# Design review: a minibinder for a DUF1508 protein

The target is a DUF1508 domain-containing protein from Micrococcales, possibly a single domain of it.

Target sequence: MAGKYEIFANQPTGFRFRLKASNGDVAVTSENYKTKKSVLEGLDRFRKNAASTNVEDQTLDSLAATE

Starting minibinder, 89 residues: PSDELRTITDPELMARMRAALARPTDTLYRFRHDDLTIYLNISPDGDNAVAVSNTARPNADPEPSFSYDPATGDVTLTIRIRPPDEADD

Computed backbone of the complex, before any changes:
Amino acid sequence: MAGKYEIFANQPTGFRFRLKASNGDVAVTSENYKTKKSVLEGLDRFRKNAASTNVEDQTLDSLAATE
Amino acid sequence: PSDELRTITDPELMARMRAALARPTDTLYRFRHDDLTIYLNISPDGDNAVAVSNTARPNADPEPSFSYDPATGDVTLTIRIRPPDEADD
Repeated sequence: MAGKYEIFANQPTGFRFRLKASNGDVAVTSENYKTKKSVLEGLDRFRKNAASTNVEDQTLDSLAATE
Repeated sequence: PSDELRTITDPELMARMRAALARPTDTLYRFRHDDLTIYLNISPDGDNAVAVSNTARPNADPEPSFSYDPATGDVTLTIRIRPPDEADD
């Protein structure tokens, strides 16, 4: 399920990021950020912590990316 | 067509979010609630963030709004859900 991160303008103001699946579904969407700088920093932080190197498996699930 | 506002009031979910926020470690928490998955990204410096997933309504563009008062421990999470764009052609 390879997807892409998109930065987009929110209504009425602000910026958000979303992870869009290859079929076009929005897999994850963010809160609103007031500036483009803050949305880029928020995306960086989200991607860092979503990386598969640090897993708390509460159901014995596997990480798709690295495990 | 107006946006739908959904305030998350599930006391178990709210207690788990409060517990996560009380420990400002660099951790991404994942909570399941109905058709939503709520991602809470905790930062040691208190710059916490929230994101959501709604697989039942993938085009609804859910927008979380998150508030945390560290003095009281109060947490408010509201999801704004837009209706689909293409109501009429």

The site centres on the target's strand from A27 to S30 and the adjoining E31. It also takes in a helical patch (R45, F46, N49, A50) and a polar patch (N10, Q11, R16). The starting binder pairs its fourth strand with the target's through the backbones of V50 and V52.

All structures and binding effects described here are computed, and none has been measured. Each trial edits the running best, initially the starting design.

## Trial 1: positions 39 and 64

The edits are Y to I at position 39, a strand residue resting on target V28 and F46, and P to R at position 64, which lies against target S30 and E31. The pair is predicted to weaken binding greatly and is dropped. The binder cannot be placed reliably. Losing either the aromatic ring or the rigid proline could be responsible.

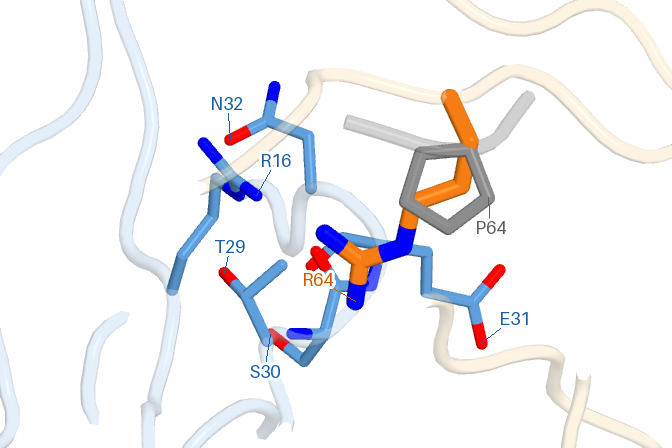
P to R at position 64 is overlaid on the earlier pose near target S30 and E31, with the old side chain gray, the new one orange and target residues blue. These views use one predicted model apiece and draw its polar contacts as dashes; the text follows the consensus of the predictions, so the two can differ.

## Trial 2: positions 23 and 49

R to K at position 23 alters a loop with no lasting target contact, while A to N at position 49 alters a fourth-strand residue that grazes target E31 and Y33. The modelled interaction gets weaker, and neither edit is kept. The bound arrangement is too uncertain to show why.

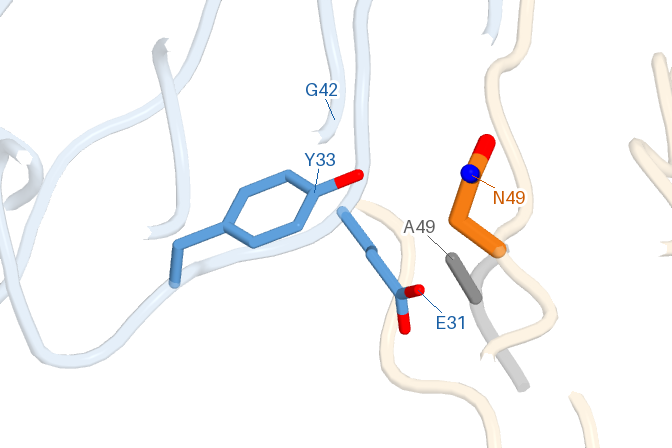
A to N at position 49 is shown with target E31, Y33 and G42.

## Trial 3: positions 49 and 54

Both edits lie in the fourth strand: A to E at position 49, which brushes target E31 and Y33, and N to D at position 54, which has no regular partner. The modelled interface improves, making this the running best. Binder E49 forms a salt bridge with target R45, and both leans on and hydrogen-bonds to target Y33. These gains probably outweigh the nearby negative charge of target E31 and the lost packing of binder N41 against target N49, though position 54 may contribute.

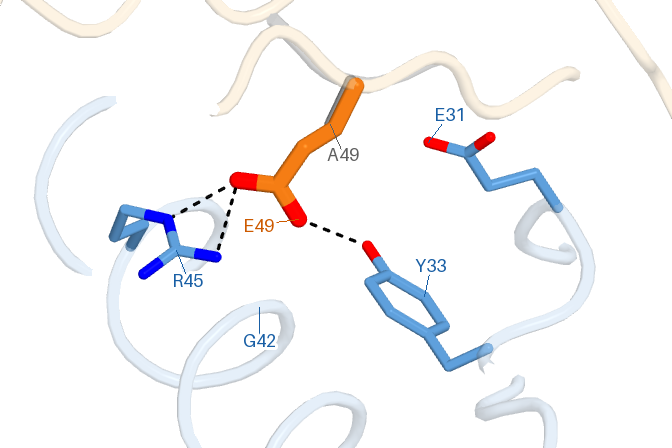
A to E at position 49 is shown among target E31, Y33 and R45.

## Trial 4: positions 41 and 51

N to V at position 41 replaces a third-strand residue hydrogen-bonded to target N49 and the R45 backbone. A to N at position 51 enlarges one that skims target V28 to S30 and F46. The variant is a far poorer predicted binder and is discarded. No dependable complex emerges. Valine cannot make the amide's hydrogen bonds, and asparagine may crowd the paired strands.

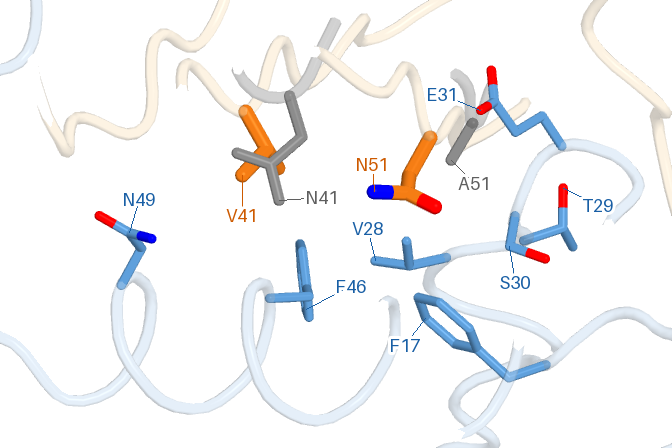
N to V at position 41 and A to N at position 51 appear with target V28, F46 and N49.

## Trial 5: positions 49 and 62

E to N at position 49 changes the partner of target Y33 and R45. P to Y at position 62 changes a fifth-strand residue that rests on target T29 and hydrogen-bonds through its backbone to R16. Predicted binding weakens, so the running best stands. Binder Y62 makes backbone bonds to both those residues, but the shorter, neutral side chain at 49 only grazes its neighbours. That is the likelier cost, although binder D45 now pairs with target R45.

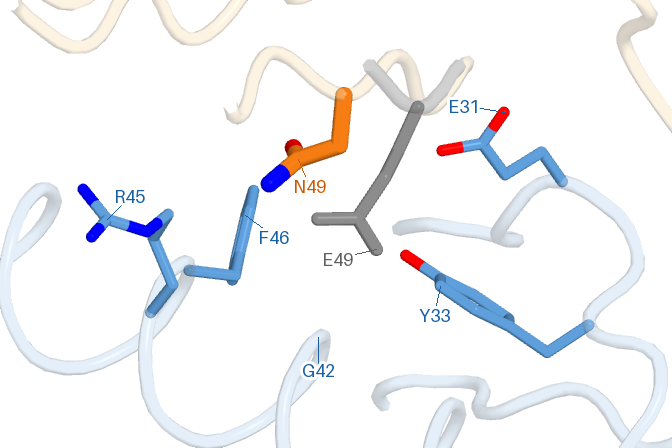
E to N at position 49 is shown beside target Y33, R45 and F46.

## Trial 6: positions 26 and 49

D to Y at position 26 replaces a loop residue salt-bridged to target K48 and hydrogen-bonded to target N49. It accompanies E to N at position 49, opposite target Y33 and R45. The modelled interface deteriorates sharply, and both edits are dropped. Placement becomes uncertain, perhaps because two acidic links to the target's helix disappear together.

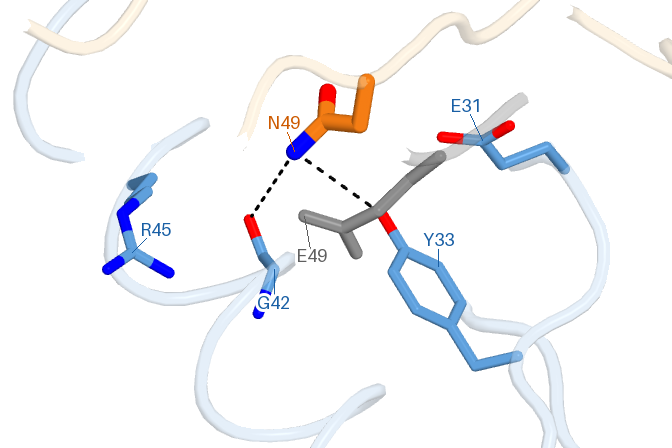
E to N at position 49 appears with target E31, Y33 and R45.

## Trial 7: positions 28 and 50

L to V at position 28 shortens a second-strand side chain lying against target F46, N49 and A50. V to K at position 50 alters the strand partner of target E31. Binding is predicted to weaken markedly, and the variant is set aside. It has no trustworthy bound arrangement. Valine may not reach the helix, while lysine favours a strand less than the valine it replaces.

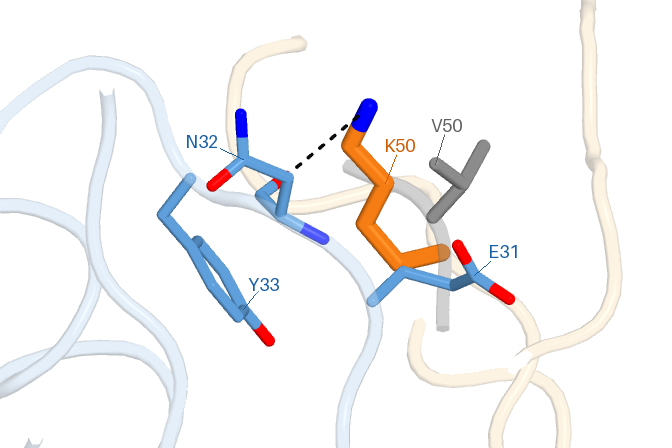
V to K at position 50 is shown with target E31, N32 and Y33.

## Trial 8: positions 28 and 61

This trial combines L to K at position 28, against target F46, N49 and A50, with D to N at position 61, the salt-bridge partner of target R16. The modelled interaction gets much weaker, leaving the running best unchanged. The new contacts are unresolved, but adding charge to a largely nonpolar patch and neutralising a salt bridge are both plausible costs.

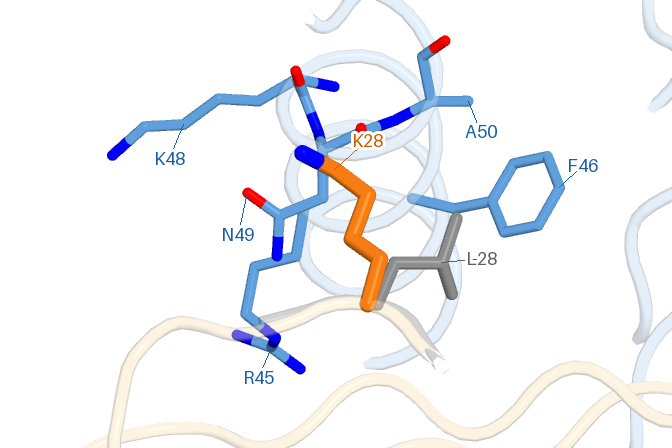
L to K at position 28 is overlaid on the earlier pose beside target F46, N49 and A50.

## Trial 9: positions 39 and 47

Y to F at position 39 removes the hydroxyl from the ring on target V28 and F46. D to R at position 47 reverses a fourth-strand charge that just reaches target R45. The result is a better predicted binder and becomes the running best. Binder F39 keeps the ring's contacts, and R47 lies along target R45 despite their shared charge. Binder P62 trades packing for a backbone bond with target T29. Either the less polar ring or arginine's added contact could explain the gain.

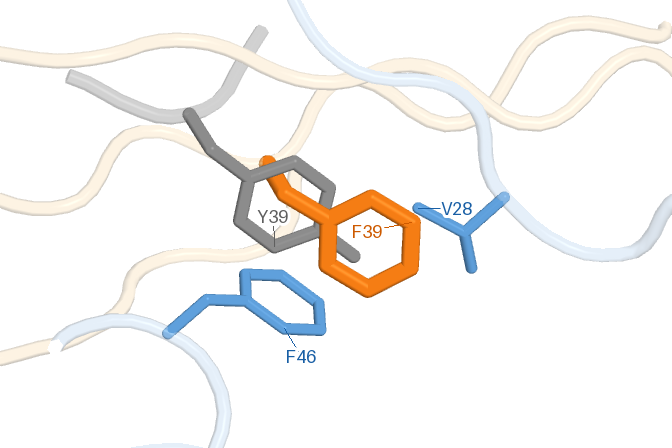
Y to F at position 39 is shown against target V28 and F46.

## Trial 10: positions 51 and 64

A to K at position 51 lengthens a residue lightly touching the target's strand and F46, and P to I at position 64 replaces the ring against target S30 and E31. Predicted binding falls steeply, and neither edit survives. The model finds no convincing placement. Lysine may not fit between the chains, or proline's shape may be needed.

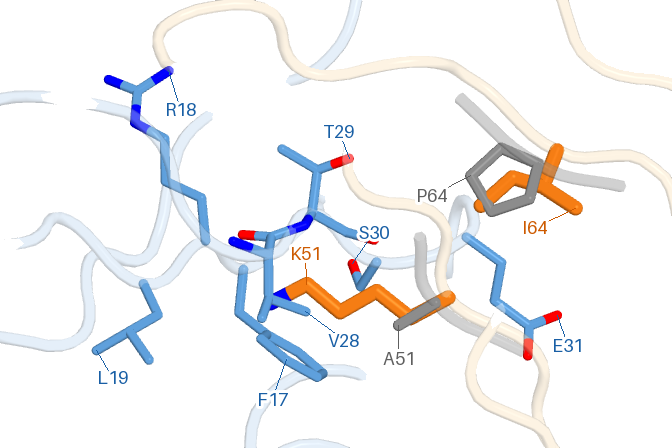
A to K at position 51 and P to I at position 64 are overlaid on the earlier pose near target V28 to E31.

## Trial 11: positions 28 and 64

The edits are L to Q at position 28, facing target F46, N49 and A50, and P to R at position 64, facing target S30 and E31. This much poorer predicted binder is rejected. Its position on the target is uncertain, possibly because both edits put flexible, polar side chains where nonpolar ones sat.

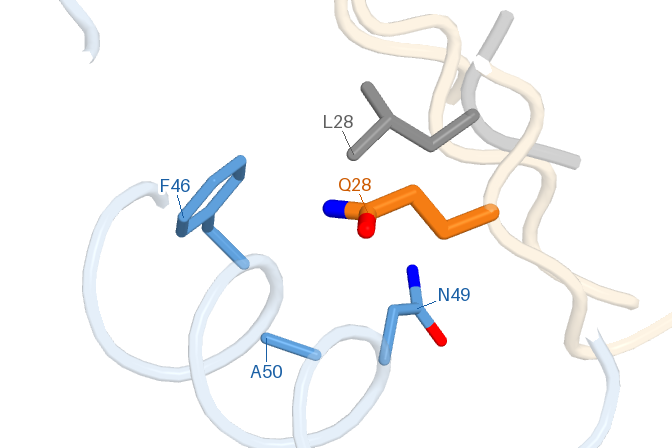
L to Q at position 28 appears beside target F46, N49 and A50.

## Trial 12: positions 41 and 63

N to H at position 41 replaces the amide bonded to target R45 and N49. E to T at position 63 shortens a fifth-strand residue that hydrogen-bonds to target N10 and lies against R16. The modelled interface deteriorates severely, so both are dropped. No reliable structure results. Histidine may distort the bonding geometry, and threonine probably lacks glutamate's reach.

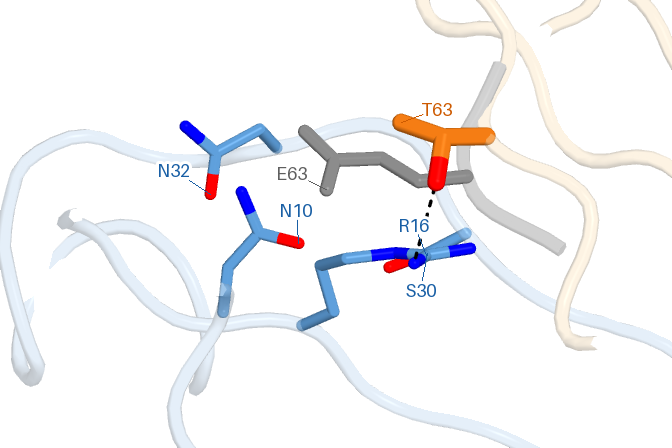
E to T at position 63 is shown with target N10 and R16.

## Trial 13: positions 62 and 84

P to T at position 62 alters a residue whose backbone bonds to target R16 and T29, and P to L at position 84 alters a loop without persistent target contact. The pair is predicted to strengthen binding and enters the running best. Binder T62 keeps only the R16 bond. Binder D61 and E63 gain salt bridges to target R16, while D61 gives up its backbone bond there and its bridge to target R18. Removing proline 62 may let these acids settle better, but neither edit is tested alone.

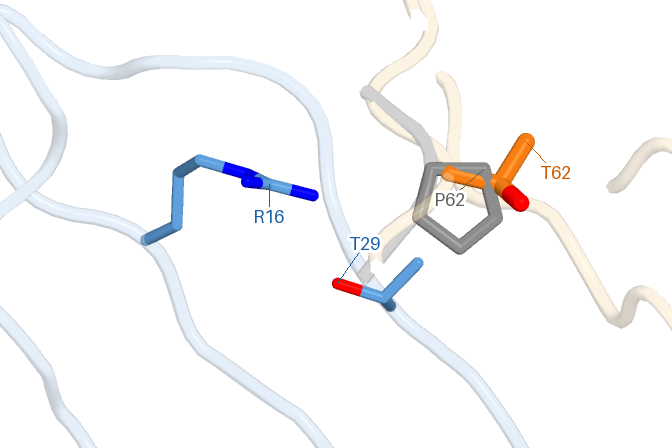
P to T at position 62 is shown beside target R16 and T29.

## Trial 14: positions 63 and 82

E to K at position 63 reverses a charge engaging target N10 and R16. R to H at position 82 shortens a sixth-strand residue hydrogen-bonded to target N10 and Q11, near R16. The modelled interaction gets weaker, and the edits are discarded. The binder shifts: K63 retains only packing against target R16, H82 disengages, and D61 switches from target R16 to R18. Repulsion between lysine and target R16 is one likely cause.

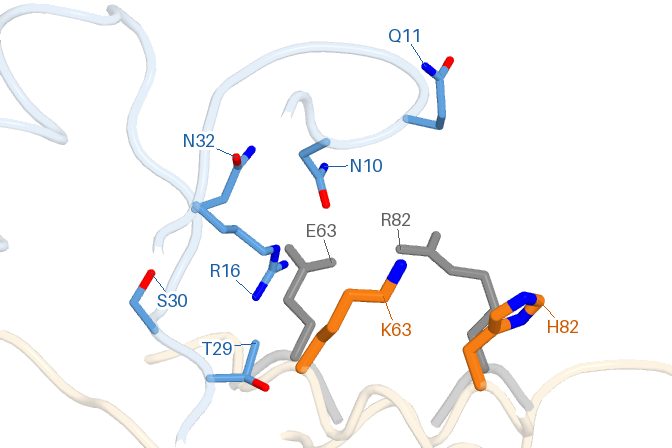
E to K at position 63 and R to H at position 82 appear with target N10, Q11 and R16.

## Trial 15: positions 49 and 64

E to Q at position 49 neutralises a residue currently resting on target Y33, and P to I at position 64 changes the contact with target S30 and E31. Predicted binding weakens greatly, so the running best holds. With the complex unresolved, the lost charge near target R45 and the lost proline both remain suspects.

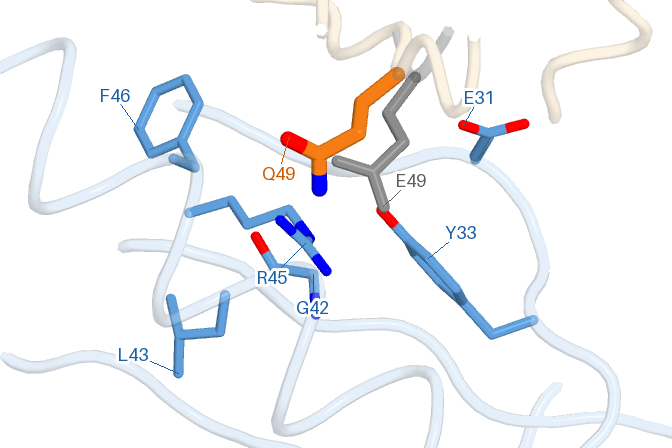
E to Q at position 49 is overlaid on the earlier pose near target Y33 and R45.

## Trial 16: positions 61 and 82

D to E at position 61 lengthens the acid paired with target R16, while R to G at position 82 removes the side chain bonded to target N10 and Q11. The variant is a far poorer predicted binder and is not kept. Neither new residue holds a lasting contact. Charge alone seems insufficient at 61, though losing the arginine could account for the decline.

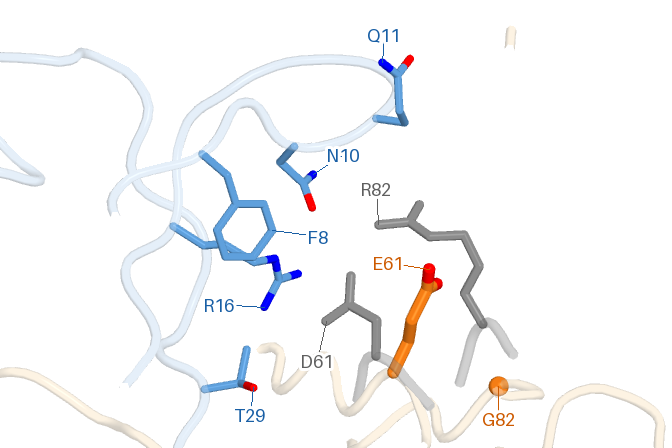
D to E at position 61 and R to G at position 82 appear with target N10, Q11 and R16.

## Trial 17: positions 1 and 89

P to G at position 1 and D to Q at position 89 change the binder's ends, neither in regular contact with the target. The modelled interaction gets stronger, and the variant becomes the running best. The new residues do not engage the target either, so contacts leave this gain unexplained.

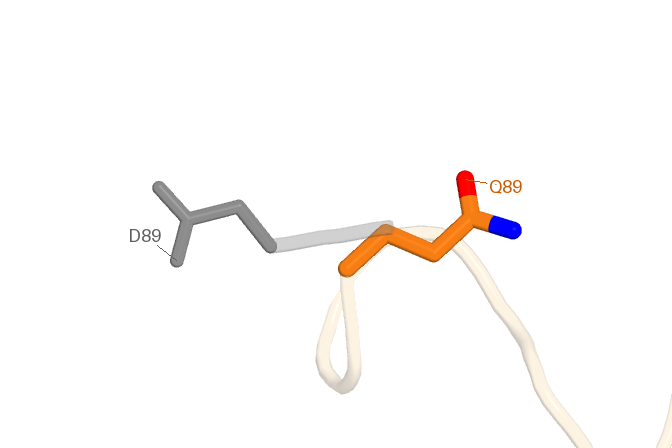
D to Q at position 89 is shown with the old binder overlaid on the new pose and no target residue near enough to draw.

## Trial 18: positions 2 and 41

S to P at position 2 changes a loop residue with no stable target partner, and N to P at position 41 replaces the amide bonded to target R45 and N49. The modelled interface deteriorates greatly, and both edits are rejected. Binder P41 merely grazes target N49, D26 loses its bond to that residue, and L28 leaves target F46 and A50, although binder A51 now meets F46. Proline probably disturbs the third strand as well as removing the amide.

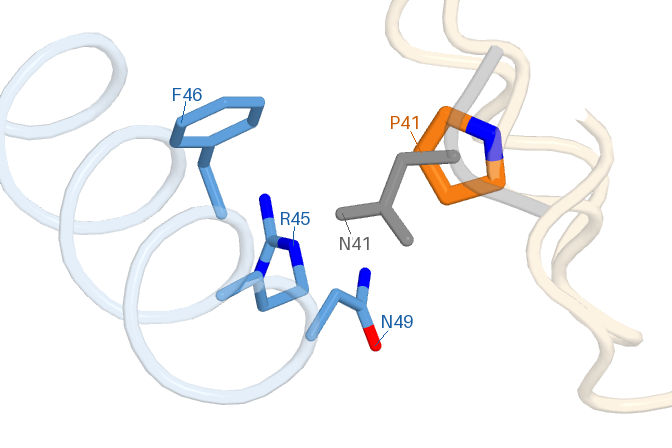
N to P at position 41 is shown with target R45, F46 and N49.

## The best design

The design from trial 17 is the best overall and a far better predicted binder than the start. It carries G1, F39, R47, E49, D54, T62, L84 and Q89, and its interface is modelled with confidence.

Final sequence: GSDELRTITDPELMARMRAALARPTDTLYRFRHDDLTIFLNISPDGRNEVAVSDTARPNADTEPSFSYDPATGDVTLTIRIRPLDEADQ

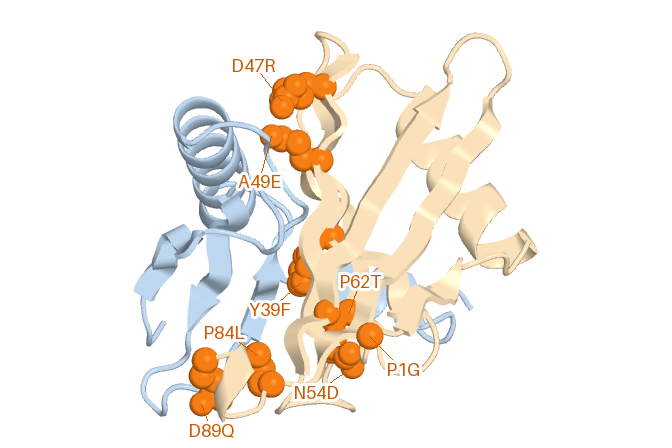
The whole final complex shows the target in pale blue and the binder in pale orange, with side chains that differ from the start as orange spheres.

## What this target wants from a binder

Because every trial pairs two edits, preferences at single positions are inferences. The predictions favour a binder strand paired with target T29 and E31 through V52 and V50, with a small residue between them and binder S53 bonding to the backbone of target A27.

Around target F46 they favour nonpolar cover from leucine at binder position 28 and an aromatic ring at 39. Polar links border that patch: binder D26 and N41 bond to target N49, and binder E49 reaches target Y33 and R45. At the polar patch, the models favour aspartate at 61 and glutamate at 63 facing target R16, and arginine at 82 reaching target Q11. Proline at 64 sits against target S30 and E31, whereas the proline at 62 can give way to threonine.

The predictions argue against shorter or polar residues at binder position 28, larger ones at 51, neutral amides at 49, a positive charge at 63, and replacing N41 or P64.